The target is a halobacterial F420-dependent oxidoreductase of the PPOX class (TIGR03618 family), and the binder is a nanobody.

Target sequence: MASIPAEFQDLFEKQTFAHIATLLPNGAPHVTPVWIDYDADADRLLVNTERDRRKEKNVRNDPRVAVSMTDPDNPYRMLSVTGEVDELTTDGAREHIDELAQRYVGEDEYPNPIQTERVLVSIRPDHVSHFEG

Starting nanobody: QWQLVESGGGLVQAGGSLRLSCTASGFPVELYAIGWYRQTAGNEREWVAFIYDNGYTNYADSVKGRFTISRDNAKNTVYLQMNSLKPEDTAVYYCATGNDPALPSEKFVAYWGQGTPVTVSS

Co-folded model of the target and the binder:
Amino acid sequence: MASIPAEFQDLFEKQTFAHIATLLPNGAPHVTPVWIDYDADADRLLVNTERDRRKEKNVRNDPRVAVSMTDPDNPYRMLSVTGEVDELTTDGAREHIDELAQRYVGEDEYPNPIQTERVLVSIRPDHVSHFEG
Amino acid sequence: QWQLVESGGGLVQAGGSLRLSCTASGFPVELYAIGWYRQTAGNEREWVAFIYDNGYTNYADSVKGRFTISRDNAKNTVYLQMNSLKPEDTAVYYCATGNDPALPSEKFVAYWGQGTPVTVSS
């Protein structure tokens, strides 16, 4: 288990876009951009998605993930994490996506329709790499 | 190589209809969010509609109730049915992959098509 370095935790306070890699049922990689968050008390990366989205189904089948992000203010500053999803919950997931909407787009509530349920995906970091050029 | 190819644009009178097609190659459309943007001369591209990998859809306020996005997985194609067209719908329409949890923003577009022009005459 690894921790996110303190000097890179500012990435979770601004409009950093991450890419999450998950595994399709046949083992092939699937990669999509996501809003990213970090719970420092629990040492977990947080991704918010919706029930039955491909990434949500993928991690229910195989919890192995990788997450990569670059600093929106410096493209040569980056953070990569490999790890596993160890919790999927709807508890607090609506409140969380509303918090992300405030950070990323300045809206009090998530502005897009929610067709099923929001799902909060908690990722345990197993390996962390970072670079600042 | 991932590609998106738009077709179906043209000239139509106000109040008329068109159906745009976006055919993907190199990836299955049902695994990603696919959407439409449009651009008028001298302006930034604006988001129009998305269909998500789970089949749910989202629309810009300016087109709600008039446009419908749909998907045919067997043809690897996303459609935009445009009804009750207005002169302000005149634009070049682009198909694109969009990001899922953020507002549909061109900053997060991974692949663009070439565009298909639509002109709505009054």
């Amino acid at each position: 288990m690894a921790s996110i370095p303190a000097e890179f935790q500012d990435l979770f306070e601004k409009q950093t876009f991450a890419h999450i890699a998950t595994l399709l049922p046949n083992g092939a990689p699937h990669v999509t951009p996501v809003w990213i968050d970090y719970d420092a008390d629990a040492d977990r990366l947080l991704v918010n998605t919706e029930r039955d989205r491909r990434k949500e189904k993928n991690v229910r089948n195989d919890p192995r993930v990788a997450v990569s992000m670059t600093d929106p203010d410096n493209p040569y500053r980056m953070l990569s994490v490999t790890g596993e999803v160890d919790e999927l919950t709807t508890d607090g997931a609506r409140e969380h996506i509303d918090e992300l909407a405030q950070r990323y787009v300045g809206e009090d509530e998530y502005p897009n329709p929610i067709q099923t349920e929001r799902v909060l995906v908690s990722i345990r970091p197993d390996h962390v790499s970072h670079f600042e050029g | 190589q991932w590609q998106l190819v738009e077709s179906g644009g043209g000239l139509v009178q106000a109040g008329g209809s068109l159906r745009l097609s976006c055919t993907a190659s190199g990836f299955p459309v049902e695994l990603y969010a696919i959407g439409w943007y449009r651009q008028t001369a001298g302006n930034e591209r604006e988001w129009v509609a998305f269909i998500y990998d789970n089949g749910y859809t989202n629309y810009a306020d300016s087109v709600k109730g008039r446009f419908t996005i749909s998907r045919d997985n067997a043809k690897n194609t996303v459609y935009l049915q445009m009804n009750s067209l207005k002169p302000e719908d005149t634009a070049v329409y682009y198909c694109a992959t969009g990001n899922d949890p953020a507002l549909p923003s061109e900053k997060f577009v991974a692949y663009w098509g070439q565009g298909t022009p639509v002109t709505v005459s009054s």

The target's site combines a basic cluster (R53, R54, K55, R118), a largely nonpolar patch (F17, P33, W35) and a loop running from Y110 to T116. Below, residues belong to the binder unless assigned to the target, and numbering is sequential along each chain.

All structures here are computed, and every effect on binding is a prediction drawn from them, not a measurement. Each variant is built from, and compared with, the best design so far, called the template.

## Variant 1

Problem: N54 rests against target D52 and R53, and F108 against target F17 and P33. Say we introduce N54->V/F108->L. Gain, loss, or no real change in predicted binding?

Solution: A large loss. The binder has no reliable placement, so contacts cannot show which edit is responsible.

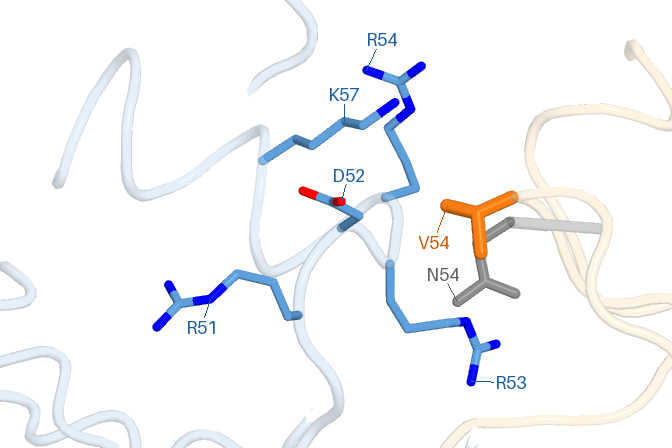
N54->V near target D52, R53 and R54, with the old side chain gray, the new one orange and target residues blue. These views use one predicted model apiece and draw its polar contacts as dashes; only those that persist from model to model count as bonds in the text.

## Variant 2

Problem: D53 and D100 both form salt bridges with target R53, and D53 also hydrogen-bonds to the target's R54 backbone. Characterise the predicted effect of D53->Q/D100->W.

Solution: Strongly unfavourable. No dependable complex emerges, plausibly because both acids facing the basic cluster are gone.

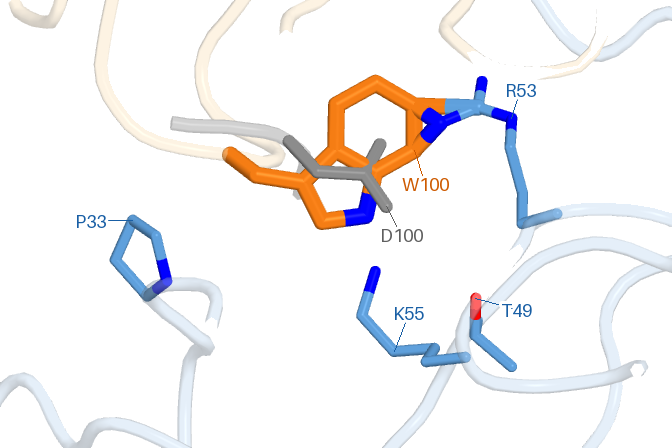
D100->W near target P33, R53 and K55.

## Variant 3

Problem: F108 lies against target F17 and P33. Would F108->H make predicted binding worse or better?

Solution: Neither, and the template stays. H108 meets target F17, W35, Y104 and V105, while the A102 backbone gains a hydrogen bond to target N112. A more polar ring seems an adequate substitute here.

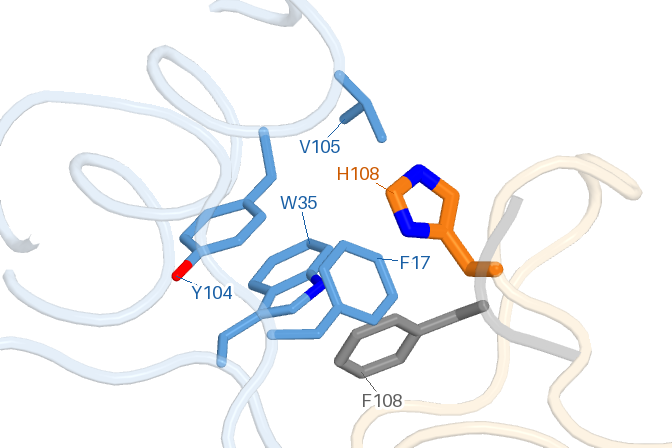
F108->H among target F17, W35, Y104 and V105.

## Variant 4

Problem: L31 nestles against target L24, H30 and R54, while Y52 and D100 engage target R53. Say we make L31->M/Y52->E/D100->Q. Is a gain, a loss or no change expected?

Solution: A large loss. The binder cannot be placed with confidence. Altered packing or the missing salt bridge could contribute, but neither is isolated.

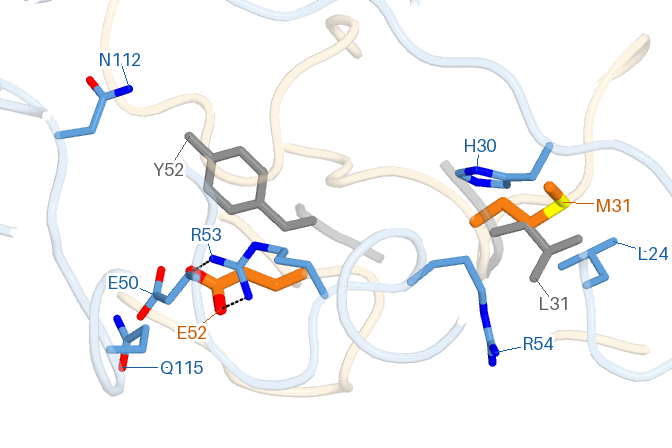
L31->M/Y52->E near target L24, H30, E50 and R53.

## Variant 5

Problem: A33 grazes target R53, Y56 lies on target Q115 and T116, and F108 on target F17 and P33. Characterise the effect of A33->I/Y56->H/F108->H.

Solution: Favourable: predicted binding improves, and this becomes the template. H56 keeps the packing and adds hydrogen bonds to target E50 and Q115. I33 remains peripheral, and H108 touches target F17. Histidine's ring nitrogens may suit the polar surroundings of position 56, though the gain belongs to the edits jointly.

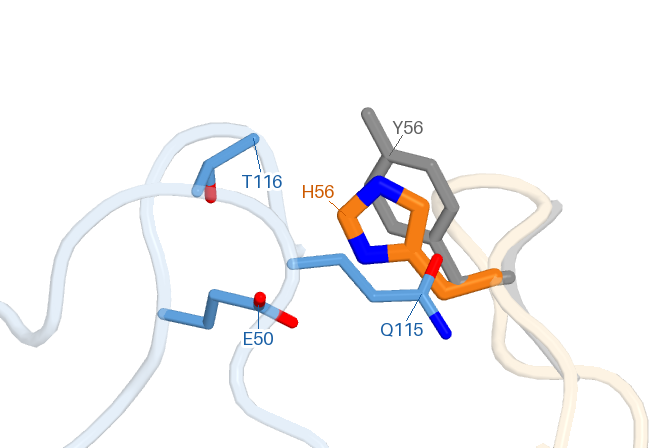
Y56->H beside target E50, Q115 and T116.

## Variant 6

Problem: D53 holds target R53 and R54, while D100 now only brushes target Y110 and N112. Would D53->E/D100->N make modelled binding worse or better?

Solution: Much worse, with no credible binding arrangement. Glutamate keeps the charge but may be too long for the bond to the target's R54 backbone. Neutralising D100 may also matter.

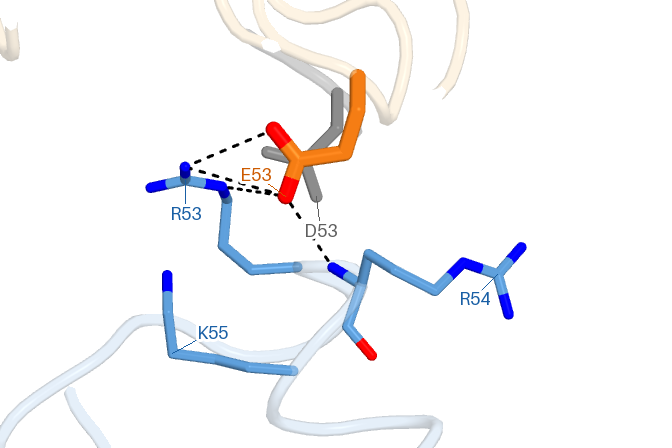
D53->E beside target R53, R54 and K55.

## Variant 7

Problem: Y32 sits on target H30 and T32. N54 hydrogen-bonds to the target's R51 backbone, and H56 to target E50 and Q115. Say we introduce Y32->L/N54->Q/H56->T. Gain, loss, or no real change?

Solution: A large predicted loss. The binder's position becomes uncertain, perhaps because smaller side chains replace the rings while the amide grows longer.

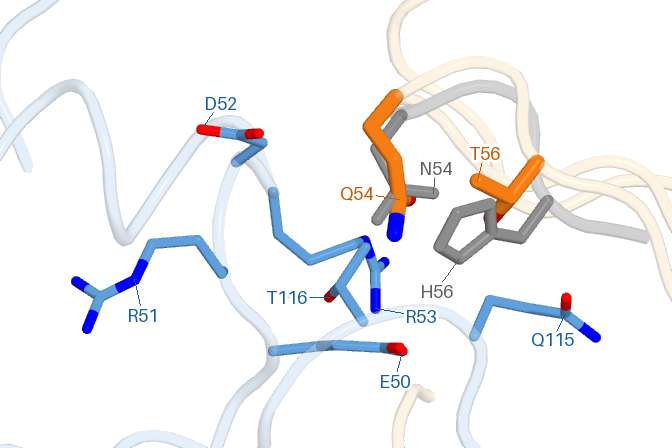
N54->Q/H56->T near target E50, R51, D52 and Q115.

## Variant 8

Problem: D53 pairs with target R53, and N58 leans on target P113. Characterise the effect of D53->E/N58->D.

Solution: Unfavourable: predicted binding suffers greatly, and no trustworthy placement is found. The repeated loss with E53 suggests that length matters there, although this edit has not appeared alone.

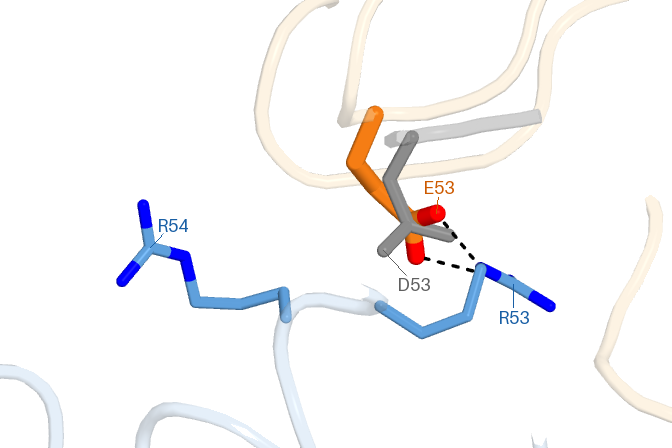
D53->E beside target R53 and R54.

## Variant 9

Problem: Y52 lies against target R53 and hydrogen-bonds to target N112. The T57 backbone bonds to target Q115, and N58 touches target P113. Would Y52->L/T57->Y/N58->L be worse or better?

Solution: Worse, by prediction. L52 still meets target R53 but cannot bond to target N112. Y57 keeps the backbone bond, and L58 touches target N112 and P113. D100 regains its salt bridge, and P101 replaces L103 against target W35. Losing tyrosine's ring and hydroxyl may be part of the cost.

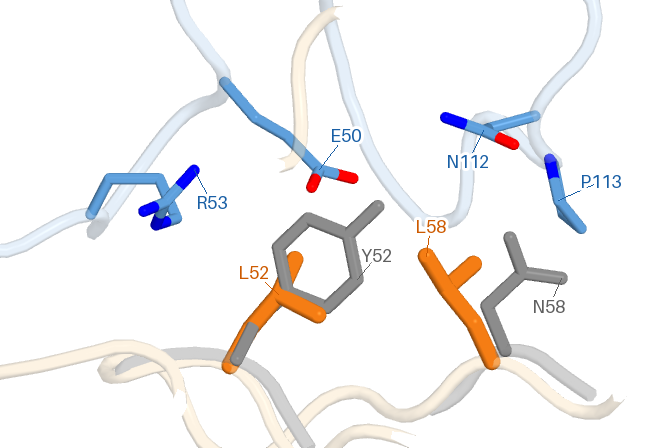
Y52->L/N58->L near target R53, N112 and P113.

## Variant 10

Problem: Y32 covers target H30 and T32, and N58 meets target P113. Say we make Y32->K/N58->Y. Gain, loss, or no change in computed binding?

Solution: A large loss. The binder shifts, K32 finds no stable partner, and L31 loses its backbone bond to target H30. Y58 bonds to target E50 and D100 pairs with target R53 and K55, but these additions apparently cannot replace the packing around Y32.

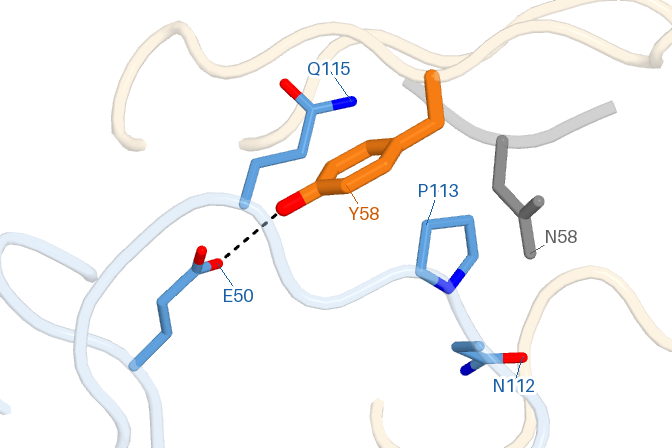
N58->Y near target E50, P113 and Q115.

## Variant 11

Problem: Y52 engages target R53 and N112, while N99 skims target P33. Characterise the effect of Y52->H/N99->L.

Solution: Unfavourable: modelled binding weakens. H52 hardly reaches target R53, L99 gains nothing, and N58 leaves target P113. The smaller ring probably fills tyrosine's space poorly, though L99 may share the blame.

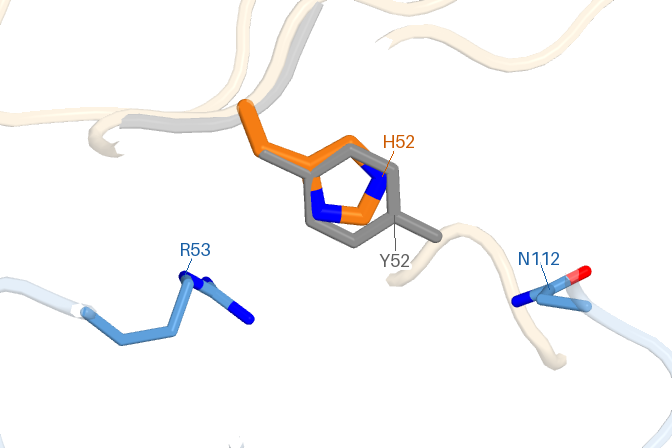
Y52->H beside target R53 and N112.

## Variant 12

Problem: Y52 and N99 have those same contacts, and A102 rests on target P111. Would Y52->E/N99->S/A102->F make predicted binding worse or better?

Solution: Neither, so the template stays. In a shifted complex, E52 touches target R53 but lies near the like-charged target E50. S99 meets target P33, and the F102 backbone bonds to target N112. D100 gains a salt bridge to target R53 and backbone bonds to target P33 and W35, which may offset the repulsion.

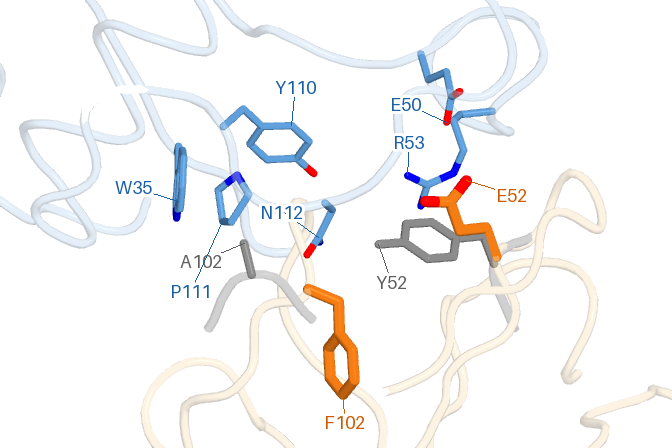
Y52->E/A102->F near target E50, R53, P111 and N112.

## Variant 13

Problem: Y52 bonds to target N112, D53 to target R53 and R54, and T57 to target Q115. Say we introduce Y52->F/D53->G/T57->Y. Gain, loss, or no real change?

Solution: A large predicted loss, leaving the binding arrangement unresolved. Removing both the hydroxyl at 52 and the carboxylate at 53 plausibly strips away bonds that position this loop.

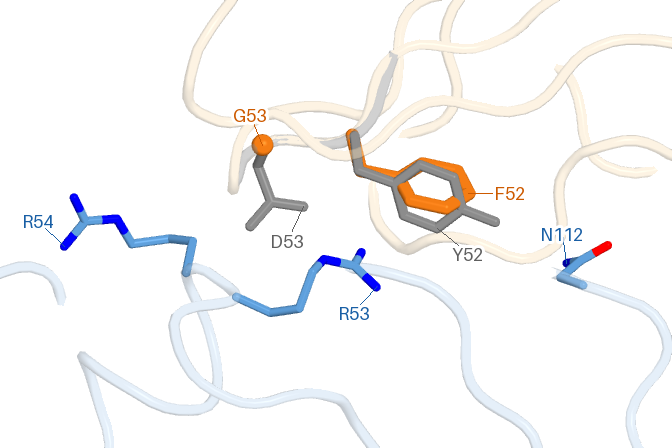
Y52->F/D53->G near target R53, R54 and N112.

## Variant 14

Problem: Y52 lies along target R53, and H56 hydrogen-bonds to target E50 and Q115. Characterise the predicted effect of Y52->R/H56->Y.

Solution: Strongly unfavourable. R52 pairs with target E50 and bonds to the target's P113 backbone, but brings positive charge close to target R53. Y56 keeps the packing without histidine's hydrogen bonds. Repulsion and lost bonds probably outweigh the new salt bridge.

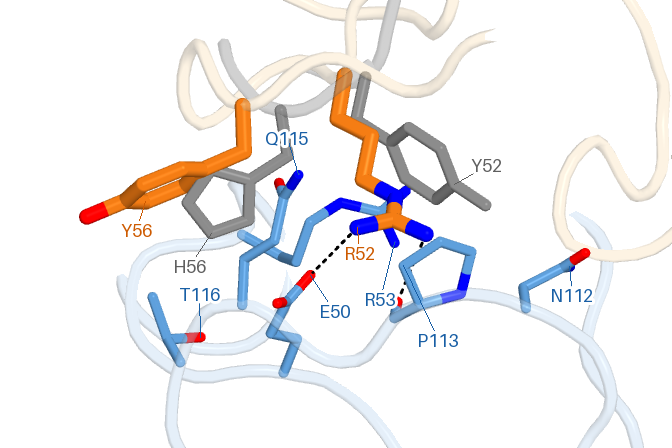
Y52->R/H56->Y near target E50, R53, P113 and Q115.

## Variant 15

Problem: The T57 backbone bonds to target Q115, and P101 only grazes target N112. Would T57->V/P101->D make expected binding worse or better?

Solution: Better, and both edits enter the template. D101 forms salt bridges with target R53, K55 and R118, and its backbone bonds to target Y110 and N112. V57 keeps its backbone bond. The binder shifts, with D100 taking over from D53 in pairing with target R53. An acid within the basic cluster is a plausible benefit, though this variant alone cannot separate the edits.

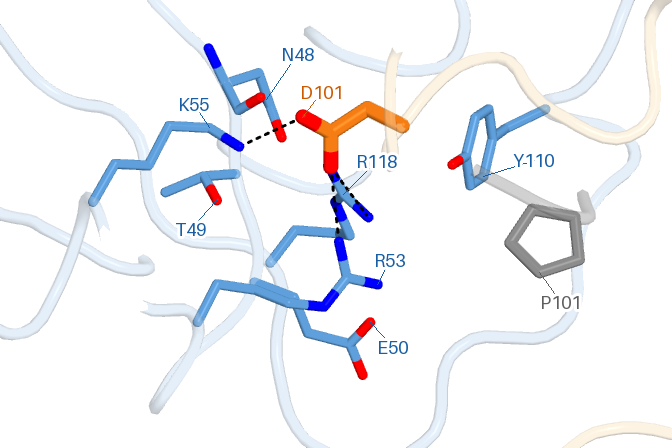
P101->D among target R53, K55, Y110 and R118.

## Variant 16

Problem: V57 bonds to target Q115 through its backbone. Say we revert it with V57->T. Gain, loss, or no real change?

Solution: A predicted gain, making this the template. T57 forms the same bond, so the contacts do not explain the improvement. Only P101->D now separates the template from variant 5, which credits that edit with the advance over it.

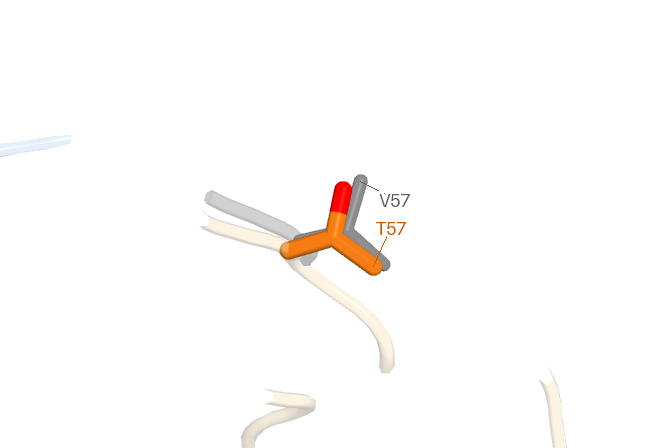
V57->T, with no target residue near enough to be drawn.

## Variant 17

Problem: G98 lightly touches target P33. Characterise the effect of G98->K.

Solution: Unfavourable: predicted binding falls sharply. K98 makes no lasting target contact, and D101 loses its salt bridges to target R53 and K55, although D53 and N54 recover earlier contacts. A bulky, positive residue replacing flexible glycine probably disturbs the loop that presents the acids.

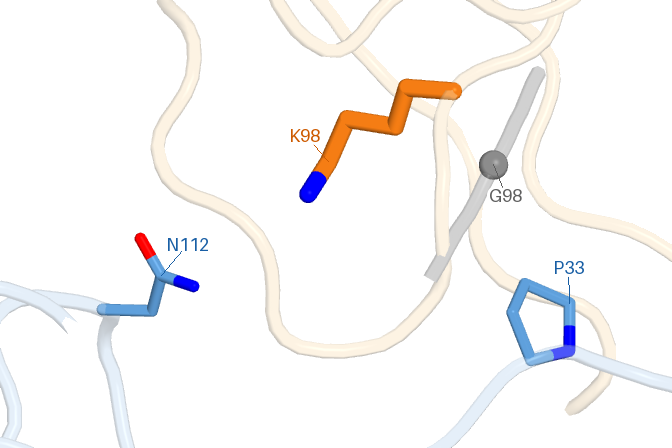
G98->K near target P33 and N112.

## What the predictions favour

The best design is variant 16, which carries A33->I/Y56->H/P101->D/F108->H and is predicted to bind far better than the starting nanobody, with a confidently modelled interface.

Final sequence: QWQLVESGGGLVQAGGSLRLSCTASGFPVELYIIGWYRQTAGNEREWVAFIYDNGHTNYADSVKGRFTISRDNAKNTVYLQMNSLKPEDTAVYYCATGNDDALPSEKHVAYWGQGTPVTVSS

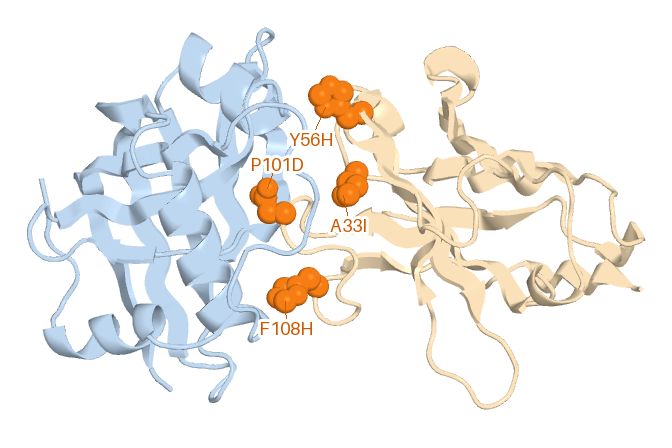
The final complex, with the target pale blue, the binder pale orange and side chains that differ from the start as orange spheres.

The predictions favour short acidic side chains facing the target's basic cluster. D101, the best-supported addition, reaches target R53, K55 and R118, with D100 assisting. D53 holds the target's R54 backbone, and every variant replacing it fares far worse, though always alongside other edits.

Around these charges, the favoured design keeps hydrophobic L31 and aromatic Y32 against target H30, Y52 against target R53, and small polar N54 and N58 on target D52 and P113, respectively. Beside target Q115, it uses histidine at 56 and prefers threonine to valine at 57. Either phenylalanine or histidine serves at 108 against target F17.

The predictions discourage lysine in place of G98 and, less directly, positive side chains at 32 or 52 and a longer acid at 53. They favour adding contacts while preserving the packing on target H30 and the reach of the acidic loop, since a new salt bridge alone does not ensure a better design.